# Designing a minibinder against a STAS/SEC14 domain-containing protein

The target was a STAS/SEC14 domain-containing protein from Cytophagales.

Target sequence: MIQFQNEFVTAELTNDSTAILLTWKGFIPSASYRDALDKSLEIAKKHKIKNWVSDIRLMKVLGIKDQEWAGTEWVTKAVSSGCYRKQGVIMSEDVFGQASAKNILISVQNQQIEIQNFTKLEEAKKWLS

Starting binder sequence: MKKSEKEIKKLLKEYILALAKEQGGSDSALKIYASIDNVEELINALKSLSEDEKETEETIEKILN

Predicted structure:
């Protein structure tokens, strides 16, 4: 069930409302990126969600300042809220292990978050179930 | 006299690459920025690199004019 959508991101709940799925596209203006993450955290709090999937297969490059903000300020408040515990990341095969997500993942390793990369959405869903 | 689309693309790309390098962008990120061939994507890429919306809009306007 789609919660919000614009040209850069779609935020939706899984059918059982146990996870939030963010699907990103293109180059994402900093304000849009931060707003989307903050909105998603409010949705997760409302539904008591702690399982997240970010599909970045169509995302180009996330700016370094936003990577730093996400991996510090956003993650800290998300973990503190109890609504951020497992993060699946779906990458294309040619970008797997690269790119913007690497910096965020390094930042969250010491926050007791389970993080796993996938190339297919169905694999991420199995891992969260 | 307005700049051509080719000149606009060149100026935006030069600014994006300089900013990404200053921020410590990876070689793979720089390759992606260098490959952009669309003004709309170049504008979005520039907006993705800067926290200052006003300064970014002013820079974009200066380049477009």
């Amino acid at each position: 069930m789609i919660q919000f959508q614009n040209e850069f991101v779609t935020a939706e709940l899984t059918n059982d409302s146990t996870a939030i799925l963010l699907t990103w596209k293109g180059f994402i203006p900093s304000a849009s990126y931060r707003d989307a993450l903050d909105k998603s955290l409010e949705i997760a709090k409302k539904h008591k969600i702690k399982n997240w999937v970010s599909d970045i297969r169509l995302m180009k490059v996330l700016g370094i300042k936003d990577q730093e903000w996400a991996g510090t300020e956003w993650v800290t408040k998300a973990v503190s809220s109890g609504c951020y515990r497992k993060q699946g990341v779906i990458m294309s095969e040619d970008v797997f292990g690269q790119a913007s997500a690497k910096n965020i993942l390094i930042s969250v390793q010491n926050q007791q978050i389970e993080i796993q990369n996938f190339t297919k959405l169905e694999e991420a869903k199995k891992w969260l179930s | 006299m307005k700049k051509s689309e080719k000149e606009i693309k060149k100026l935006l790309k030069e600014y994006i690459l300089a900013l990404a390098k200053e921020q410590g962008g990876s070689d793979s990120a720089l390759k992606i920025y260098a490959s952009i061939d669309n003004v709309e994507e170049l504008i979005n890429a520039l907006k993705s690199l800067s926290e200052d919306e006003k300064e970014t809009e002013e820079t974009i306007e200066k380049i477009l004019n």

Every structure here was computed, and every statement about binding is a prediction drawn from a modeled interface, not a measurement.

## Trial 1: Lysine 47 to glutamate

The binder with lysine 47 changed to glutamate was predicted to be a far weaker hit than the baseline, the best design so far, which was then the starting sequence. Lys47, in the binder's third helix, had rested against target Pro29 and formed a main-chain hydrogen bond with target Ser30. The variant could not be placed reliably on the target. Glutamate keeps the same backbone groups, so the shorter side chain or reversed charge was the likely cause. The replacement was discarded.

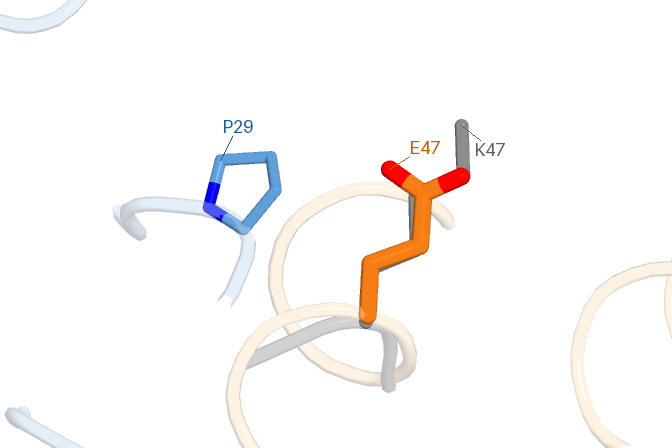
Lysine 47 to glutamate beside target Pro29, with the old side chain in gray, the new one in orange and target residues in blue. These views use one predicted model apiece and draw its polar contacts as dashes; the text counts only contacts that most of the models share.

## Trial 2: Lysine 47 to methionine

The lysine 47 to methionine variant lost much of its predicted affinity and was set aside. Methionine, long and flexible but uncharged, preserved both the packing on target Pro29 and the backbone bond to target Ser30. A turn farther along, however, binder Glu51 lost its packing and salt bridge with target Arg34. Lysine may therefore have supported the neighboring interface in a way that a neutral chain could not.

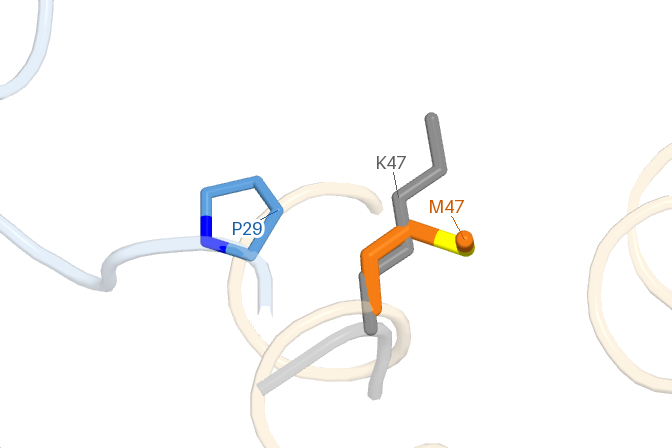
Lysine 47 to methionine, shown with target Pro29.

## Trial 3: Glutamine 23 to valine

Changing glutamine 23 to valine was expected to weaken the complex. Gln23, in the binder's first helix, had only grazed target Ile64 and Lys65. Valine packed against Ile64, but binder Glu51 stopped packing on target Arg34. The new hydrophobic contact apparently did not repay that loss or the removal of a polar amide, and Gln23 stayed.

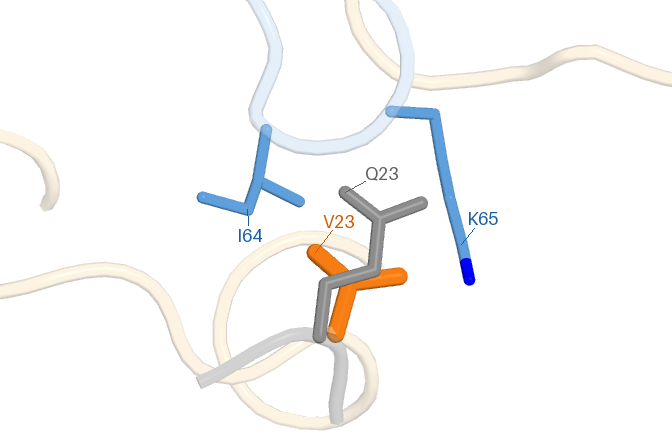
Glutamine 23 to valine, shown with target Ile64 and Lys65.

## Trial 4: Alanine 45 to methionine

Alanine 45 to methionine seemed to diminish the modeled affinity sharply. Ala45, in the third helix, had set its methyl group against the ring of target Phe27. With methionine there, no dependable binding arrangement emerged. A longer side chain may have held the helix too far from the ring, and the replacement was dropped.

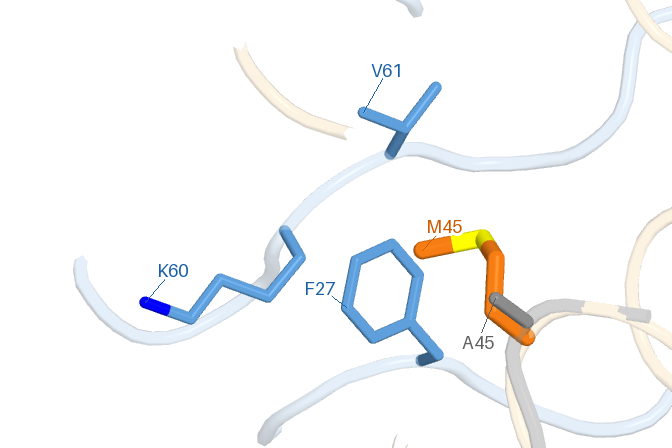
Alanine 45 to methionine, laid onto the earlier design's pose, with target Phe27, Lys60 and Val61.

## Trial 5: Alanine 45 to phenylalanine

With alanine 45 changed to phenylalanine, the binder was a far weaker predicted hit than the baseline. Aromatic rings often pair well, but alanine's contact with target Phe27 gave way to an uncertain placement of the whole binder. There was probably no room for another ring, and alanine was retained.

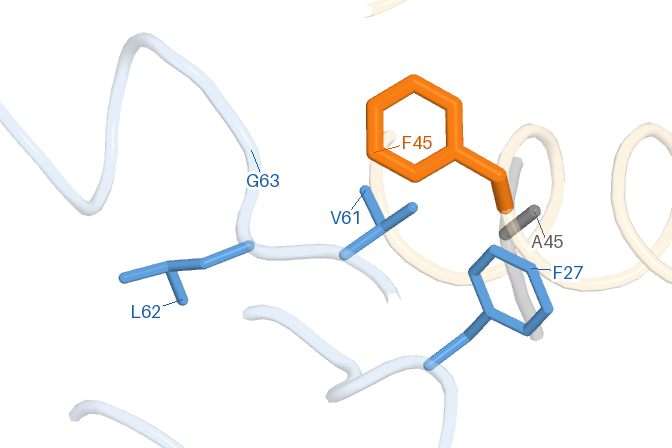
Alanine 45 to phenylalanine, shown with target Phe27, Val61, Leu62 and Gly63.

## Trial 6: Glutamate 41 to tyrosine

The glutamate 41 to tyrosine variant suffered a large loss of computed affinity. Glu41, early in the third helix, had lightly brushed target Phe27 and Lys60, whereas the tyrosine variant found no trustworthy pose. Such faint contacts did little to explain the result, although added bulk near Phe27 or the loss of negative charge near Lys60 could have contributed. The baseline stood.

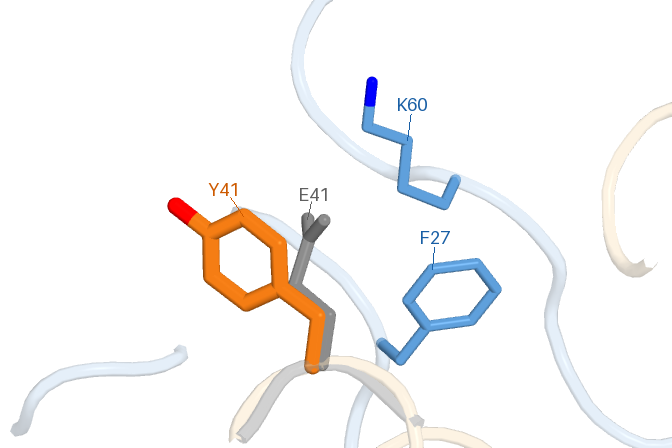
Glutamate 41 to tyrosine, laid onto the earlier design's pose, with target Phe27 and Lys60.

## Trial 7: Tyrosine 33 to phenylalanine

Replacing tyrosine 33 with phenylalanine was expected to weaken the complex greatly. Tyr33, in the binder's second helix, had packed against target Phe27 and Val61. Removing only its hydroxyl left the binding geometry in doubt. The hydroxyl had no evident hydrogen bond to the target, so the contacts did not account for its apparent importance. Tyrosine was kept.

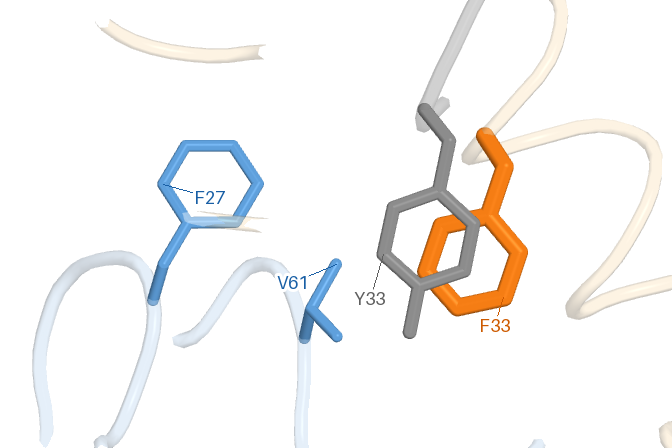
Tyrosine 33 to phenylalanine, shown with target Phe27 and Val61.

## Trial 8: Glutamate 51 to glycine

Glutamate 51 to glycine appeared to lower the predicted affinity. From a loop after the third helix, Glu51 had lain against target Arg34 and Lys65 and formed a salt bridge with Arg34. Glycine managed only a faint touch on Lys65. Packing and charge disappeared together, and the loop may also have loosened, so no single cause could be assigned. Glu51 remained.

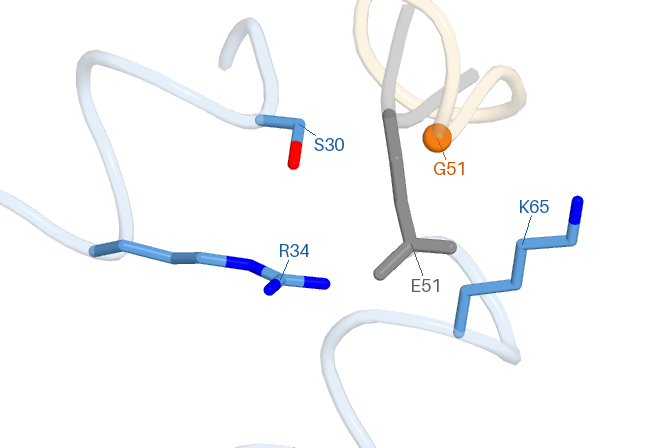
Glutamate 51 to glycine, shown with target Ser30, Arg34 and Lys65.

## Trial 9: Isoleucine 36 to tryptophan

The binder carrying isoleucine 36 to tryptophan was modeled as a much weaker hit than the baseline. Ile36, in the loop between the second and third helices, had been one of the side chains around target Phe27. The tryptophan variant could not be positioned with confidence, plausibly because its broad indole ring overfilled the space. It was not carried forward.

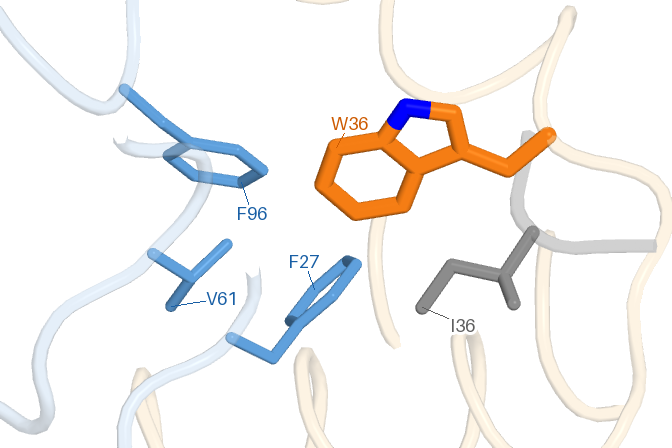
Isoleucine 36 to tryptophan, shown with target Phe27, Val61 and Phe96.

## Trial 10: Glutamate 40 to aspartate

The glutamate 40 to aspartate variant roughly kept its predicted affinity. Glu40, in the third helix, had placed its negative charge near that of target Glu7. The shorter aspartate made no persistent contact with the target. Since withdrawing the charge brought no clear benefit, the repulsion was probably mild, and the baseline kept Glu40.

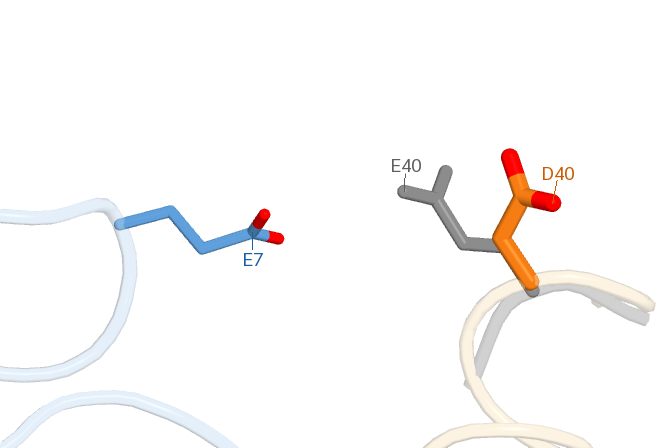
Glutamate 40 to aspartate, shown with target Glu7.

## Trial 11: Alanine 45 to aspartate

Changing alanine 45 to aspartate was expected to weaken the complex severely. Where alanine had fitted against target Phe27, aspartate yielded no convincing pose. Like methionine and phenylalanine it is larger than alanine, and it would also have pressed a charge against a nonpolar ring. The replacement was discarded.

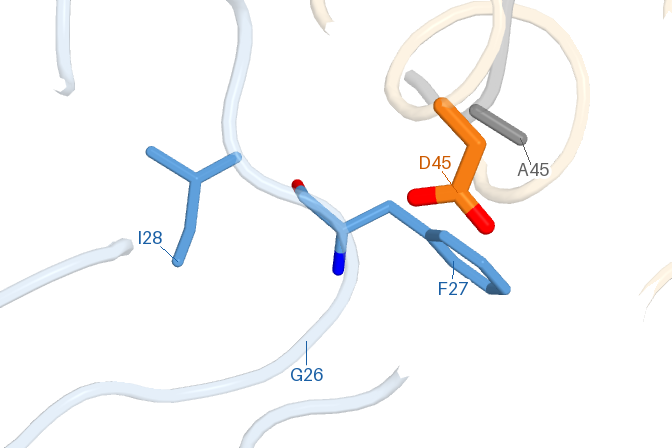
Alanine 45 to aspartate, laid onto the earlier design's pose, with target Gly26, Phe27 and Ile28.

## Trial 12: Glycine 25 to glutamate

Glycine 25 to glutamate seemed to enhance the modeled affinity. Gly25, in the loop after the first helix, had scarcely reached target Ile64. Glutamate packed against that residue and hydrogen-bonded to its backbone, while binder Gln23 settled against target Lys65. Ile64 lies at the start of a target helix, where backbone amides are often free and a carboxylate is a natural partner, which may explain the gain. This variant became the baseline.

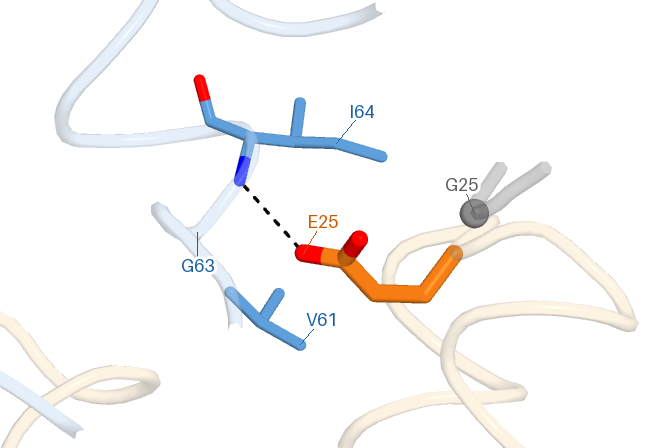
Glycine 25 to glutamate, shown with target Val61, Gly63 and Ile64.

## Trial 13: Lysine 47 to valine

The binder with lysine 47 changed to valine was predicted to be a far weaker hit than the new baseline. Lysine's contacts with target Pro29 and Ser30 gave way to an unreliable pose. Valine is short, branched and poorly suited to helices, but what it shared with glutamate and methionine was the lack of a positive charge. That charge may have mattered even without a salt bridge to the target. Lys47 stayed.

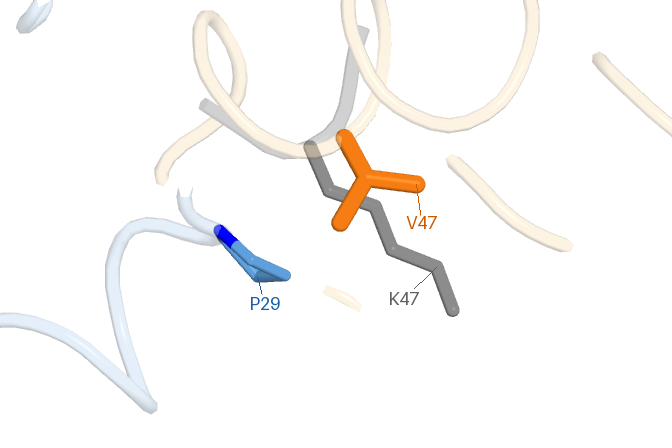
Lysine 47 to valine, shown with target Pro29.

## Trial 14: Alanine 45 to isoleucine

The alanine 45 to isoleucine variant lost a great deal of predicted affinity and was dropped. Isoleucine still packed on target Phe27, as alanine had. Binder Glu41, however, which rested on the same ring in this baseline, lost its contact. This supported the inference that extra bulk at position 45 displaced the neighboring part of the helix.

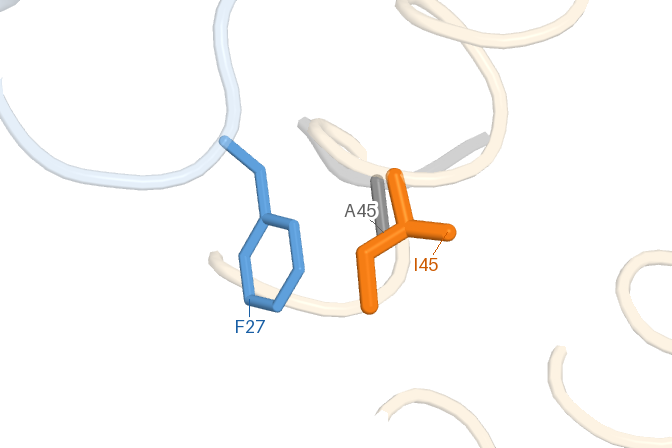
Alanine 45 to isoleucine, shown with target Phe27.

## Trial 15: Glutamine 23 to asparagine

Changing glutamine 23 to asparagine was expected to strengthen the complex. Both residues packed against target Lys65 from the first helix, so the contacts did not explain the improvement. Unlike valine, asparagine preserved the polar amide, and its shorter chain may have fitted more economically beside the lysine. The variant, now carrying Asn23 and Glu25, became the baseline.

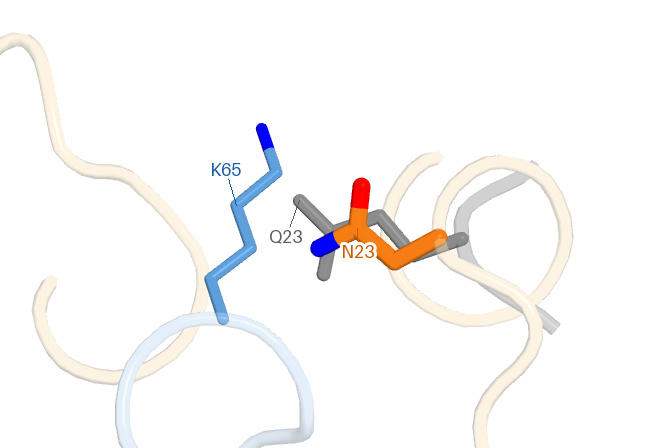
Glutamine 23 to asparagine, shown with target Lys65.

## Trial 16: Alanine 45 to methionine

On this baseline, alanine 45 to methionine seemed to cut the computed affinity drastically. As in the starting design, alanine had packed on target Phe27 and the methionine variant had no credible pose. The improvements near target Ile64 and Lys65 apparently could not offset crowding at the ring, and alanine was retained.

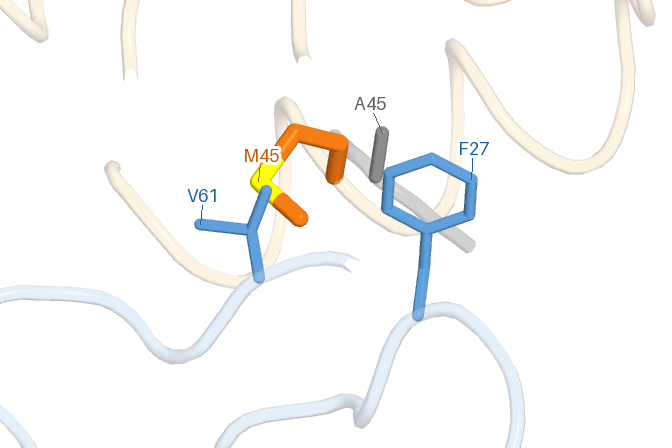
Alanine 45 to methionine, shown with target Phe27 and Val61.

## Trial 17: Glutamate 51 to glutamine

The binder with glutamate 51 changed to glutamine was a comparable predicted hit to the baseline. Glutamine gave up the salt bridge to target Arg34 but still packed on Arg34 and Lys65, and it added packing and a hydrogen bond with target Ser30. Taken with the glycine result, this suggested that a long polar side chain mattered more than the charge itself. With no clear gain, Glu51 was kept.

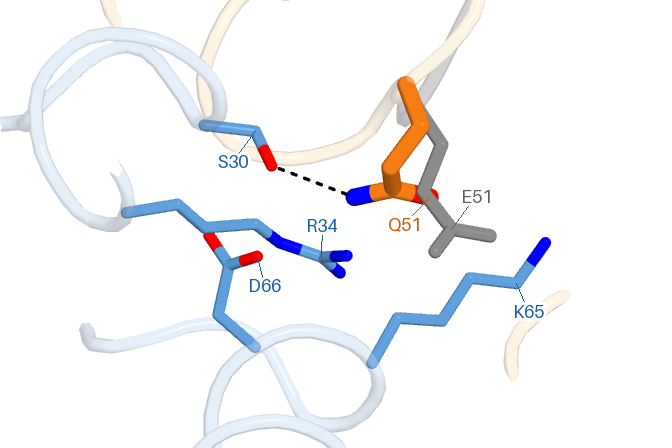
Glutamate 51 to glutamine, shown with target Ser30, Arg34, Lys65 and Asp66.

## Trial 18: Glutamate 25 to asparagine

The glutamate 25 to asparagine variant lost much of its modeled affinity and was set aside. Glu25 had packed on target Gly63 and Ile64 and hydrogen-bonded to the Ile64 backbone. Asparagine kept only the packing on Ile64, and binder Asn23 lost its contact with target Lys65. Shorter and neutral, asparagine probably lacked the reach or charge to anchor this loop.

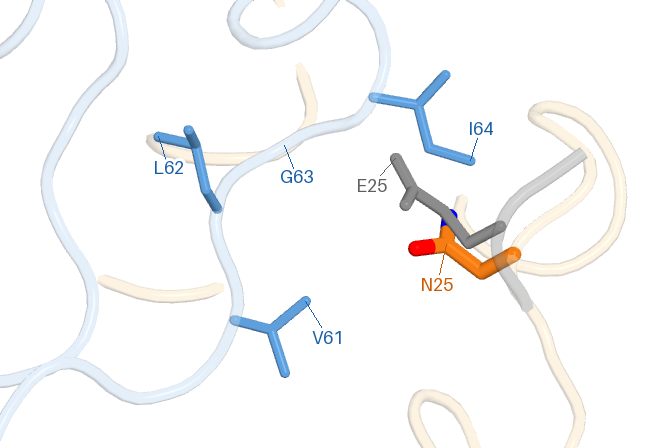
Glutamate 25 to asparagine, shown with target Val61, Leu62, Gly63 and Ile64.

## The final design

The best design came from trial 15 and carried two replacements, glycine 25 to glutamate and glutamine 23 to asparagine. It was predicted to bind far better than the starting design, and its interface was modeled with confidence.

Final binder sequence: MKKSEKEIKKLLKEYILALAKENGESDSALKIYASIDNVEELINALKSLSEDEKETEETIEKILN

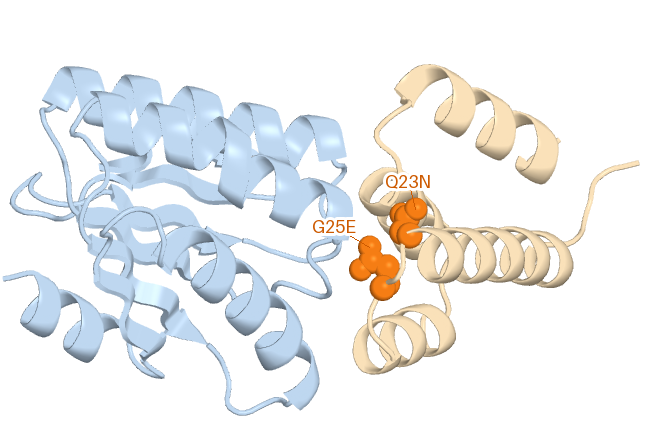
The final complex, with the target in pale blue, the binder in pale orange and the side chains that differ from the start as orange spheres.

## What the target wanted from a binder

The predictions favored a close fit around target Phe27 and Val61. Binder Ile32 and Tyr33 touched both, Ala29 met Val61, and Ile36, Glu41, Asn44 and Ala45 lay against Phe27, with Asn44 also reaching target Phe8. Ala29, Ile32 and Asn44 were never varied. Position 45 favored alanine over every larger residue tried, and position 33 favored tyrosine over phenylalanine. Large aromatic side chains at 36 and 41 were best avoided.

Along target Pro29, Ser30 and Arg34, the predictions favored lysine at binder position 47 over acidic or hydrophobic residues. Position 51 accepted a long polar side chain, either glutamate or glutamine, but did worse with glycine. Position 40 tolerated either acid.

The predicted gains came at the lightly contacted edge formed by target Gly63, Ile64 and Lys65. There the models favored a small amide at binder position 23 over a longer amide or valine, and at position 25 a glutamate able to hydrogen-bond to the target's backbone.